# Editing a nanobody against a SnoaL-like domain protein

The site on this SnoaL-like domain protein from Shimia posed a double chemical problem. Its helices and strands presented aromatic and aliphatic side chains, which call for nonpolar partners, while an adjoining loop presented polar groups, which need hydrogen bonds once water is displaced.

Target sequence: MLSSMTAFFAAWSETDAAKRADALESTMAETFSYCDPNAAESIGDLETLNSYIGLFIQYAPGATAAVVNCSATQGHHRVTVAFRMADGSEKLGQYFVELDAEGRVTRMVGFAGLGEPE

Starting nanobody: QVQLQESGGGLVQAGDSLRLSCAASGRISVMFNMGWFRQAPGKEREFVAASGSGTYYADSVKGRFTISRNNAKNTVYLQMNSLKPEDTAVYYCVAFFVPPFFPSFTEARAAYWGQGTQVTVSS

The two are predicted to dock like this:
């Protein structure tokens, strides 16, 4: 739910890889899939996900990712996230999120921007 | 550790085509966008193309260059058609990390570089 998404995106600024792994393990379902527009492929295991987030921390030092809005339709979640760089620049995106019965993430699909009409 | 090895450069005439290849070693396929920068004599390096969850091109090469990727072989290709003398440059294979929602391909985000391969287009 919202707490799992808060925990997930807090991991994007956790520089200690072991602590980040523990946080992801408690947040993600045993079987899950993660993708966003800039990952090369879908990510379906904790080791790869932890490494991917570690690269964000390495190549965007001081940046954060934070949930800024959340809505749901019949248990399907749209989570709006702000990625903020240390220089103050910000990009918004939205994740489609599926959860299991225990509230752990089974699927996350990230979309850049807010889907503005042309 | 990731190592990038380019091949396929050479001397061609204007209007010709050339295909560059870049083989990567190590764990690159899911964590990086692979692509190409080039540096013409006396110029700064410039982005050419990248392949990840989508494909991205510099305006100067759109419609002429096509990037493709074979994840099973950890290899990216740059098909360069309708080559012009202005395309003369050293072409570098690059592995980028691009943060979510920031599709910007700058040198600051280039984690690994190949040694470069020379492309020369004579008029």
């Amino acid at each position: 739910m919202l707490s799992s998404m808060t925990a997930f995106f807090a991991a994007w600024s956790e520089t200690d890889a072991a602590k980040r792994a523990d946080a992801l393990e408690s947040t993600m379902a045993e079987t899950f899939s993660y993708c966003d527009p800039n990952a090369a492929e879908s990510i379906g295991d904790l080791e790869t996900l932890n490494s991917y987030i570690g690269l964000f921390i390495q190549y965007a030092p001081g940046a954060t990712a934070a949930v800024v809005n959340c809505s749901a339709t019949q248990g399907h979640h749209r989570v709006t996230v702000a990625f903020r760089m240390a220089d103050g620049s910000e990009k918004l995106g939205q994740y489609f999120v599926e959860l299991d019965a225990e509230g752990r993430v089974t699927r996350m699909v990230g979309f850049a921007g807010l889907g503005e009409p042309e | 550790q990731v190592q990038l090895q380019e091949s396929g450069g050479g001397l061609v005439q204007a209007g010709d085509s050339l295909r560059l290849s870049c083989a990567a070693s190590g764990r690159i396929s899911v964590m990086f966008n692979m692509g190409w920068f080039r540096q013409a004599p006396g110029k700064e390096r410039e982005f050419v193309a990248a392949s990840g969850s989508g494909t991205y091109y510099a305006d100067s090469v759109k419609g002429r260059f096509t990037i493709s990727r074979n994840n099973a072989k950890n290899t990216v290709y740059l098909q360069m058609n309708s080559l012009k003398p202005e395309d003369t440059a050293v072409y570098y294979c690059v592995a980028f990390f691009v943060p979510p929602f920031f599709p910007s391909f700058t040198e600051a985000r280039a984690a690994y570089w190949g040694q470069g391969t020379q492309v020369t287009v004579s008029s």

All structures and binding outcomes described here were computed by a predictive model, not measured. Each candidate was made from the running best and compared with it, and its edits were carried forward only where stated. Residues are numbered sequentially along each chain, not by an antibody scheme, and belong to the nanobody unless attributed to the target.

## S53G + G54Q

In CDR2, S53 lay against target P37 and hydrogen-bonded to its backbone, while G54 had no stable partner. Changing them to glycine and glutamine was predicted to boost binding, and the candidate became the running best. G53 formed backbone-to-backbone hydrogen bonds with target P37, N38 and A39, as did Q54 with target P37. Closer main-chain pairing probably explained the joint gain.

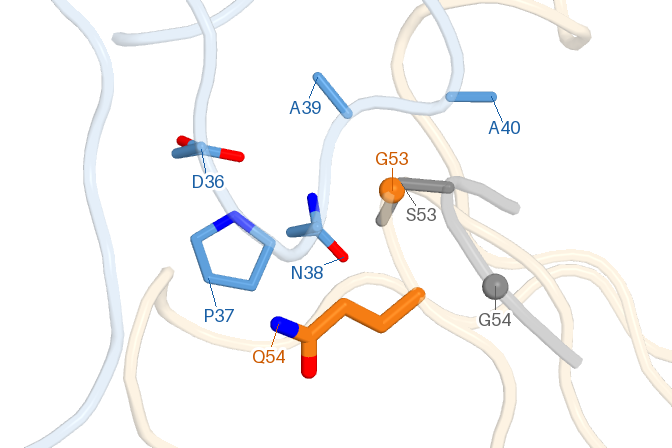
S53G + G54Q beside target D36 to A40, with old side chains gray, new ones orange and target residues blue. Dashes in these pictures mark polar contacts in a single prediction; the discussion ignores those that don't recur across predictions.

## M31L + A111V

M31 in CDR1 touched target S51, Y52 and L55, and A111 in CDR3 touched target Y59. Leucine and valine were together predicted to be helpful, and both were kept. L31 reached target I43, T48, Y52 and L55, while V111 stayed on target Y59. Branched nonpolar side chains may have fitted this largely helical surface more snugly.

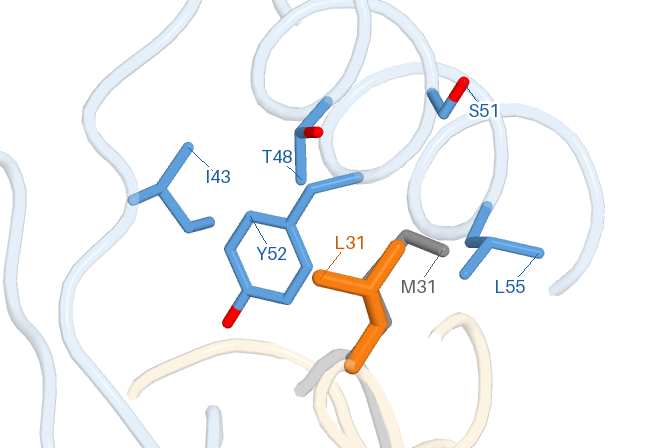
M31L with target I43, T48, S51, Y52 and L55.

## F97V

The ring of F97 in CDR3 rested against target Y52, L55, F56 and Y59. Valine was predicted to be harmless but no better, so the running best stood. V97 retained only target L55 and Y59, suggesting that the ring's longer reach was dispensable.

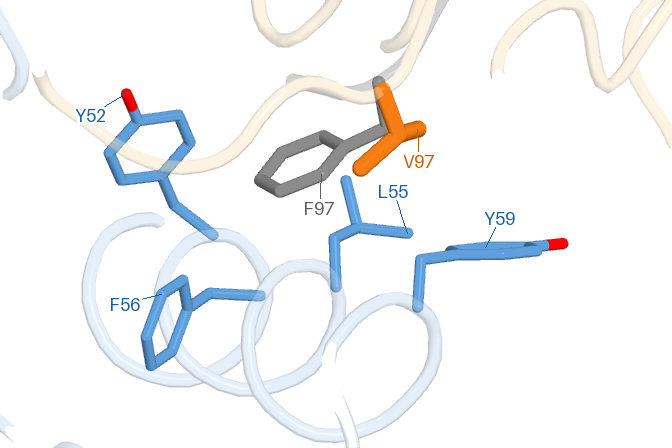
F97V with target Y52, L55, F56 and Y59.

## L31S + F97V

The same valine edit was paired with serine in place of L31, which contacted target I43, T48, Y52 and L55. This combination was predicted to diminish binding sharply. S31 kept only target L55. Since F97V alone was neutral, the loss of nonpolar bulk at position 31 was the likely cause.

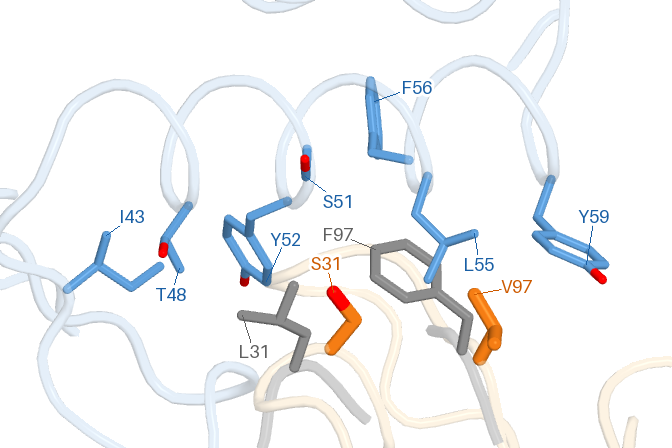
L31S + F97V with target I43, Y52, L55 and Y59.

## G52Y + F101D

G52 in CDR2 skimmed target P37 to A40, while F101 in CDR3 nestled among target P37, F83, L92, G93, Y95, F111 and A112. Tyrosine and aspartate were predicted to be very harmful. The complex could not be modelled reliably, leaving the new contacts unknown. Crowding at the loop and charge in a nonpolar pocket were both plausible causes.

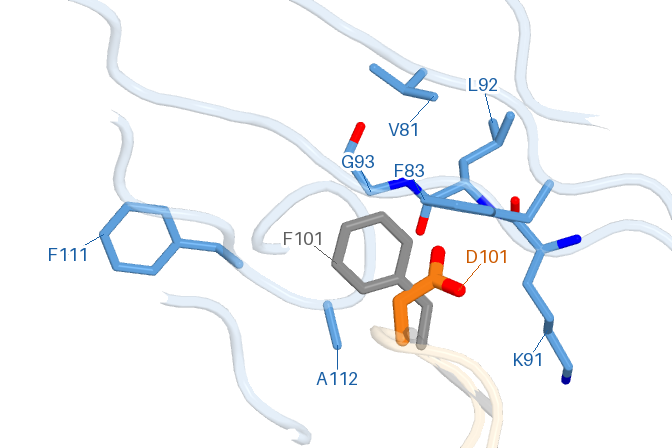
F101D with target F83, L92, G93, F111 and A112.

## S104D + R109N

Neither S104 nor R109, both in CDR3, touched the target consistently. Aspartate and asparagine were predicted to boost binding and entered the running best. They also lacked stable contacts, although N33 gained a hydrogen bond to target N38 and F101 reached target G110. The benefit may have been indirect, through loop shape or overall charge.

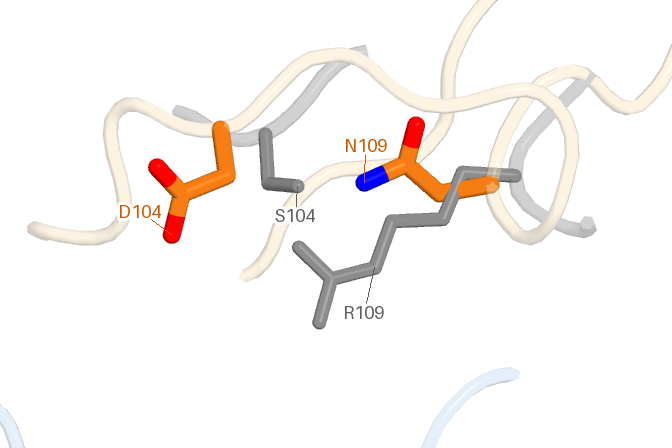
S104D + R109N, with no target residue near enough to draw.

## G52P + Y56H

Within CDR2, G52 grazed target P37, A39 and A40, and Y56 hydrogen-bonded to target N38. Introducing proline and histidine was predicted to diminish binding greatly. P52 made only glancing contact, H56 lost the hydrogen bond, and V30 lost its backbone pairing with target A40. Either edit could have loosened the hold on the loop.

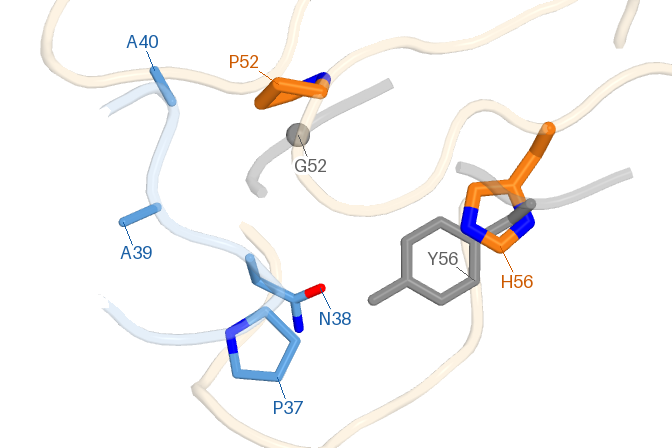
G52P + Y56H beside target P37 to A40.

## F97I + P100Y

In CDR3, F97 met target Y52, L55, F56 and Y59, and P100 met target W12, D36 and F83. Isoleucine with tyrosine was predicted to be severely harmful. I97 kept only target Y59, while Y100 touched target W12, F56, F83 and M85. Because position 97 had tolerated valine, losing the compact, rigid proline seemed the likelier cause, though neither edit was tested alone.

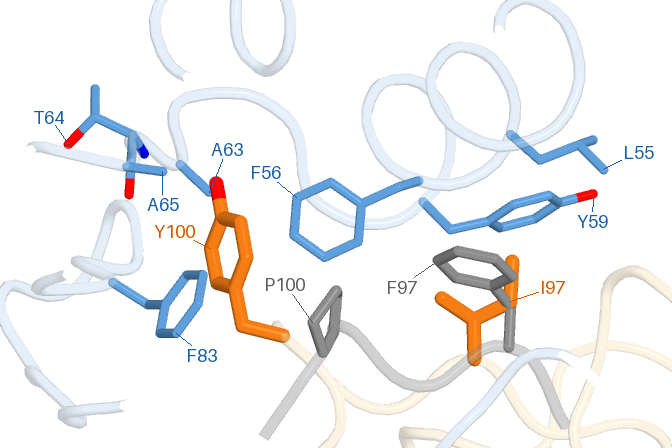
F97I + P100Y with target L55, F56, Y59 and F83.

## L31V + G52V

Valine replaced both L31, which lay against target I43, Y52 and L55, and G52, which brushed the target loop. Predicted binding was much diminished. V31 no longer reached target I43, V52 made little contact, and R27 lost its salt bridge with target E41. Shorter reach at position 31 and crowding at 52 may both have contributed.

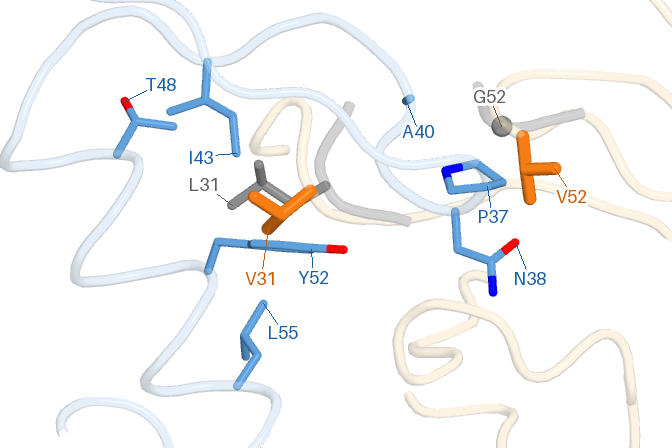
L31V + G52V with target P37, N38, I43, Y52 and L55.

## P103D

P103 in CDR3 made only marginal contact with target K91. Aspartate here was predicted to be helpful, giving a new running best. D103 touched that lysine just as lightly, so contacts did not explain the gain. Longer-range attraction between opposite charges was one possibility.

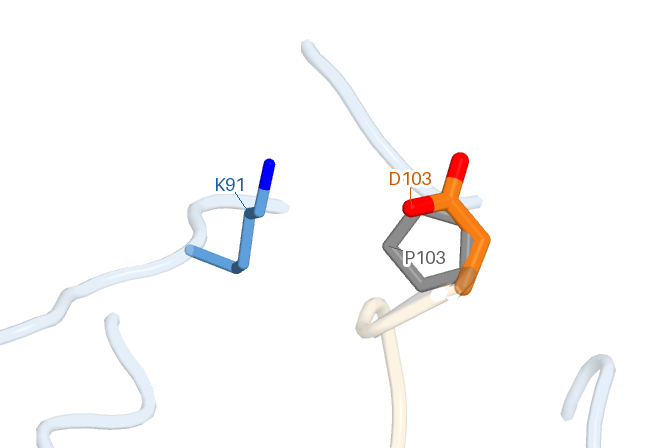
P103D beside target K91.

## L31Y + N33M

In CDR1, L31 contacted target I43, S51, Y52 and L55, while N33 hydrogen-bonded to target N38. The change to tyrosine and methionine was predicted to diminish binding. Y31 exchanged target I43 for T48, and M33 touched target N38 without the hydrogen bond. Extra bulk apparently could not make up for these losses.

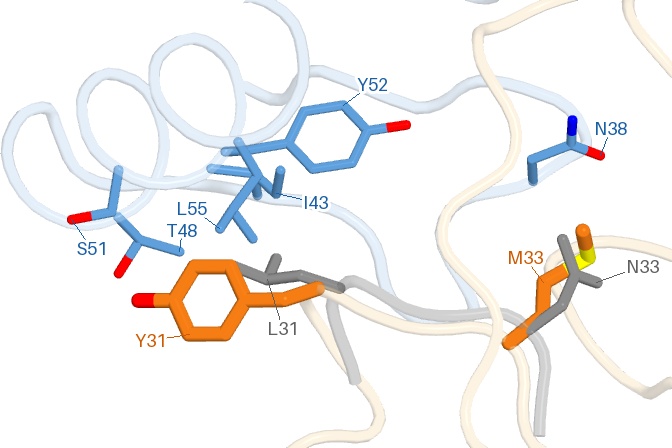
L31Y + N33M with target N38, I43, T48, Y52 and L55.

## F32M + Y56Q

F32 in CDR1 leaned on target L55, and Y56 bonded to target N38. Their replacement by methionine and glutamine was predicted to be highly harmful. M32 preserved its contact, whereas Q56 had no stable partner and V30 parted from target A40 and E41. Weaker attachment to the polar loop was a plausible reason.

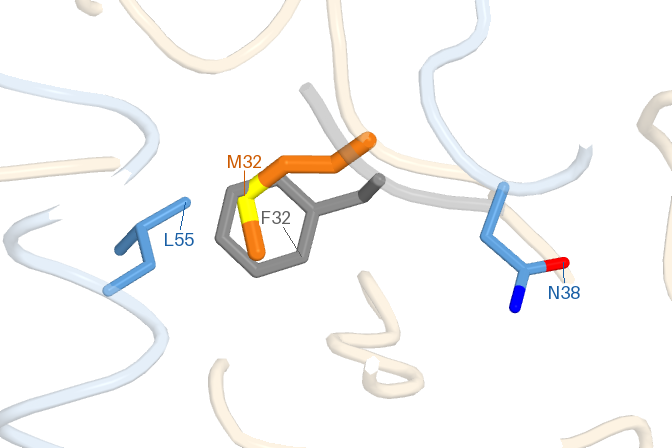
F32M with target N38 and L55.

## Y56Q + Y112A

Glutamine again replaced Y56, the partner of target N38, while alanine replaced Y112, a CDR3 residue at the fringe of target Y59. The pair was predicted to diminish binding steeply. Neither new residue engaged the target, and N33 also lost its bond to target N38. The shared edit cast suspicion on Y56Q without isolating it.

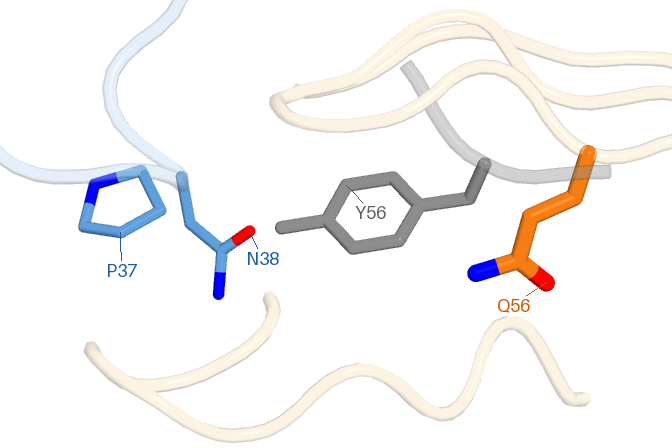
Y56Q with target P37 and N38.

## G52S

G52, in light contact with target P37, A39 and A40, was next edited alone. Serine was predicted to be harmful. Yet S52 hydrogen-bonded to the backbone of target N38, A39 and A40, so the contacts did not account for the result. Glycine may have permitted a backbone shape or close approach that even a small side chain strained.

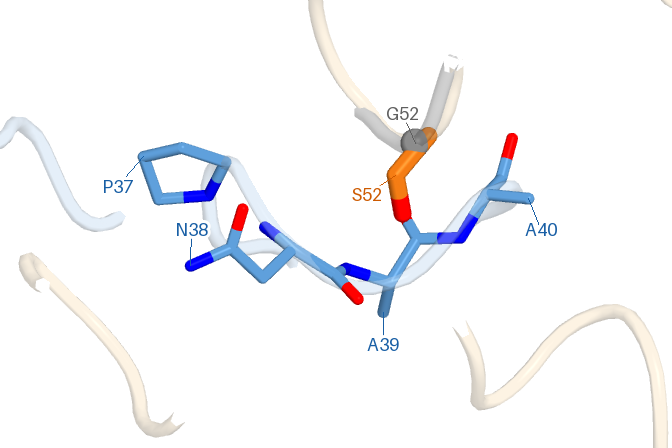
G52S beside target P37 to A40.

## F101Y + F102Q

In CDR3, F101 filled the pocket around target F83, Y95 and F111, and F102 lay along target F83, M85 and S89 to K91. Tyrosine and glutamine were predicted to diminish binding. Y101 touched only target F83 and K91, and Q102 kept just its backbone bond to target N38. The more polar side chains probably suited these strands less well.

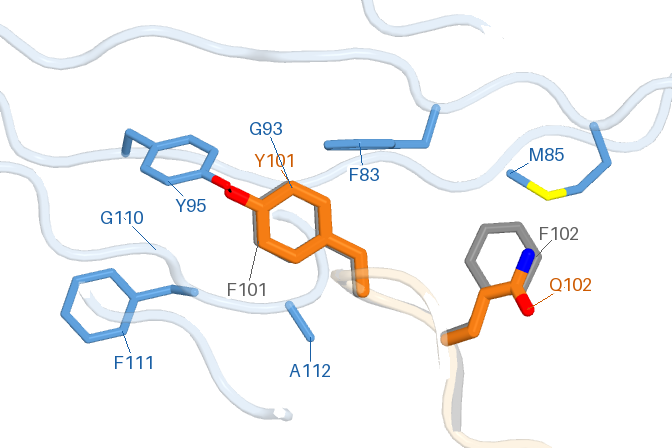
F101Y + F102Q with target F83, M85, Y95 and F111.

## L31N + P99I

L31 sat against target I43, S51, Y52 and L55, and P99 in CDR3 against target F56 and M85. With asparagine and isoleucine, predicted binding was greatly diminished. N31 bonded to the backbone of target Y52 but lost target I43 and S51, while I99 preserved the proline's contacts. Polarity on a nonpolar patch, or a looser CDR3, could have been responsible.

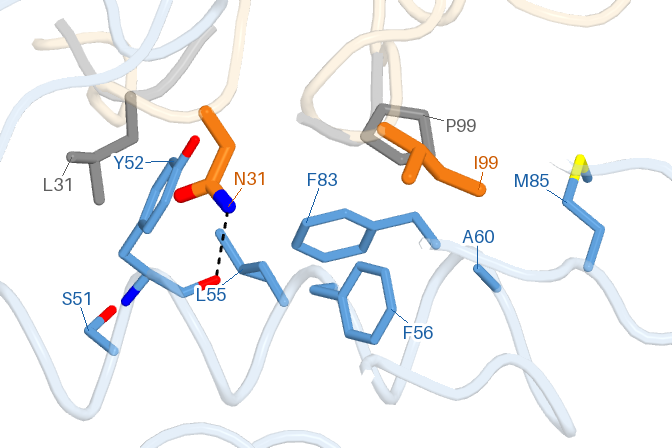
L31N + P99I with target Y52, L55, F56 and M85.

## G52N + P99R

Asparagine replaced G52 at the edge of the target loop, and arginine replaced P99, which touched target F56 and M85. These edits were predicted to be very harmful. N52 bonded to target N38, but R99 lost target M85 and V30 lost its pairing with target A40. Both larger side chains may have displaced neighbouring contacts.

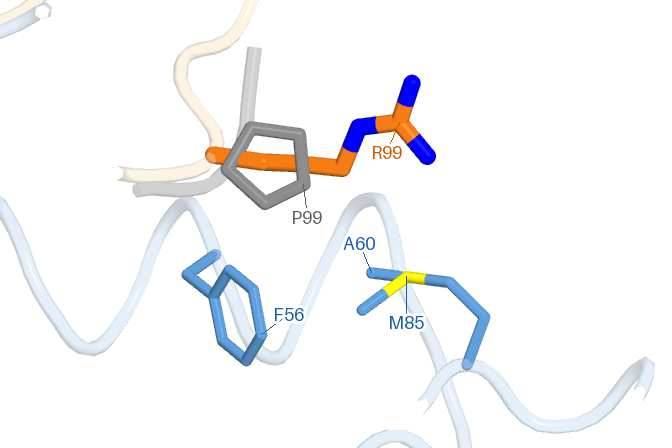
P99R with target F56, A60 and M85.

## G52D + V111L

G52 bordered target P37, A39 and A40, while V111 rested on target Y59. Substituting aspartate and leucine was predicted to diminish binding strongly. L111 kept its partner, but D52 found none, and L31 lost target L55. Given the serine result, removal of the glycine was the more likely cause.

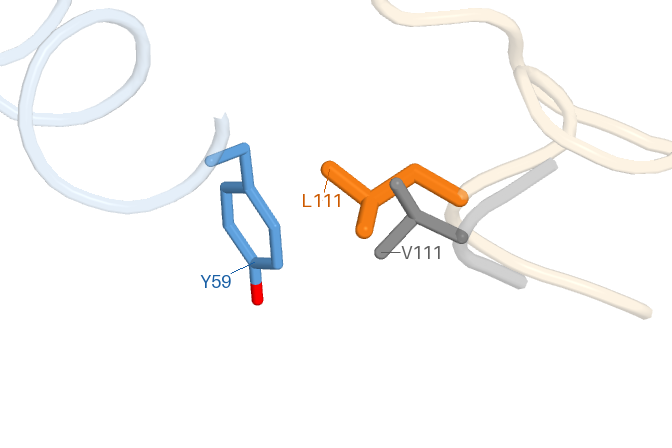
V111L beside target Y59.

## S53G + G54Q + M31L + A111V + S104D + R109N + P103D

The best design overall combined these edits. It was predicted to bind far better than the starting nanobody, with a confidently modelled interface.

Final sequence: QVQLQESGGGLVQAGDSLRLSCAASGRISVLFNMGWFRQAPGKEREFVAASGGQTYYADSVKGRFTISRNNAKNTVYLQMNSLKPEDTAVYYCVAFFVPPFFDDFTEANAVYWGQGTQVTVSS

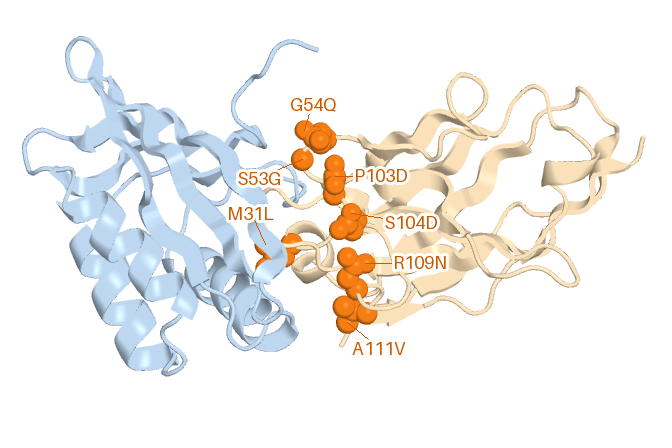
The final complex, with the target pale blue, the nanobody pale orange and side chains that differ from the start as orange spheres.

## What the predictions favored

On the target's nonpolar surfaces, the predictions favored prolines at 99 and 100 and phenylalanines at 101 and 102, gathered around target F83 and M85. The helical face suited L31, F32, V111 and either phenylalanine or valine at 97. At the polar loop, they favored glycine at 52, backbone pairing through V30, G53 and Q54, and hydrogen bonds from N33 and Y56 to target N38, with R27 countering target E41. A more acidic CDR3 periphery, with D103, D104 and N109, was also preferred.

The predictions argued against any side chain tried at 52, even one that added hydrogen bonds. Replacing L31, Y56, P99 or P100, or making 101 and 102 more polar, also appeared unfavorable, although that evidence came from paired edits.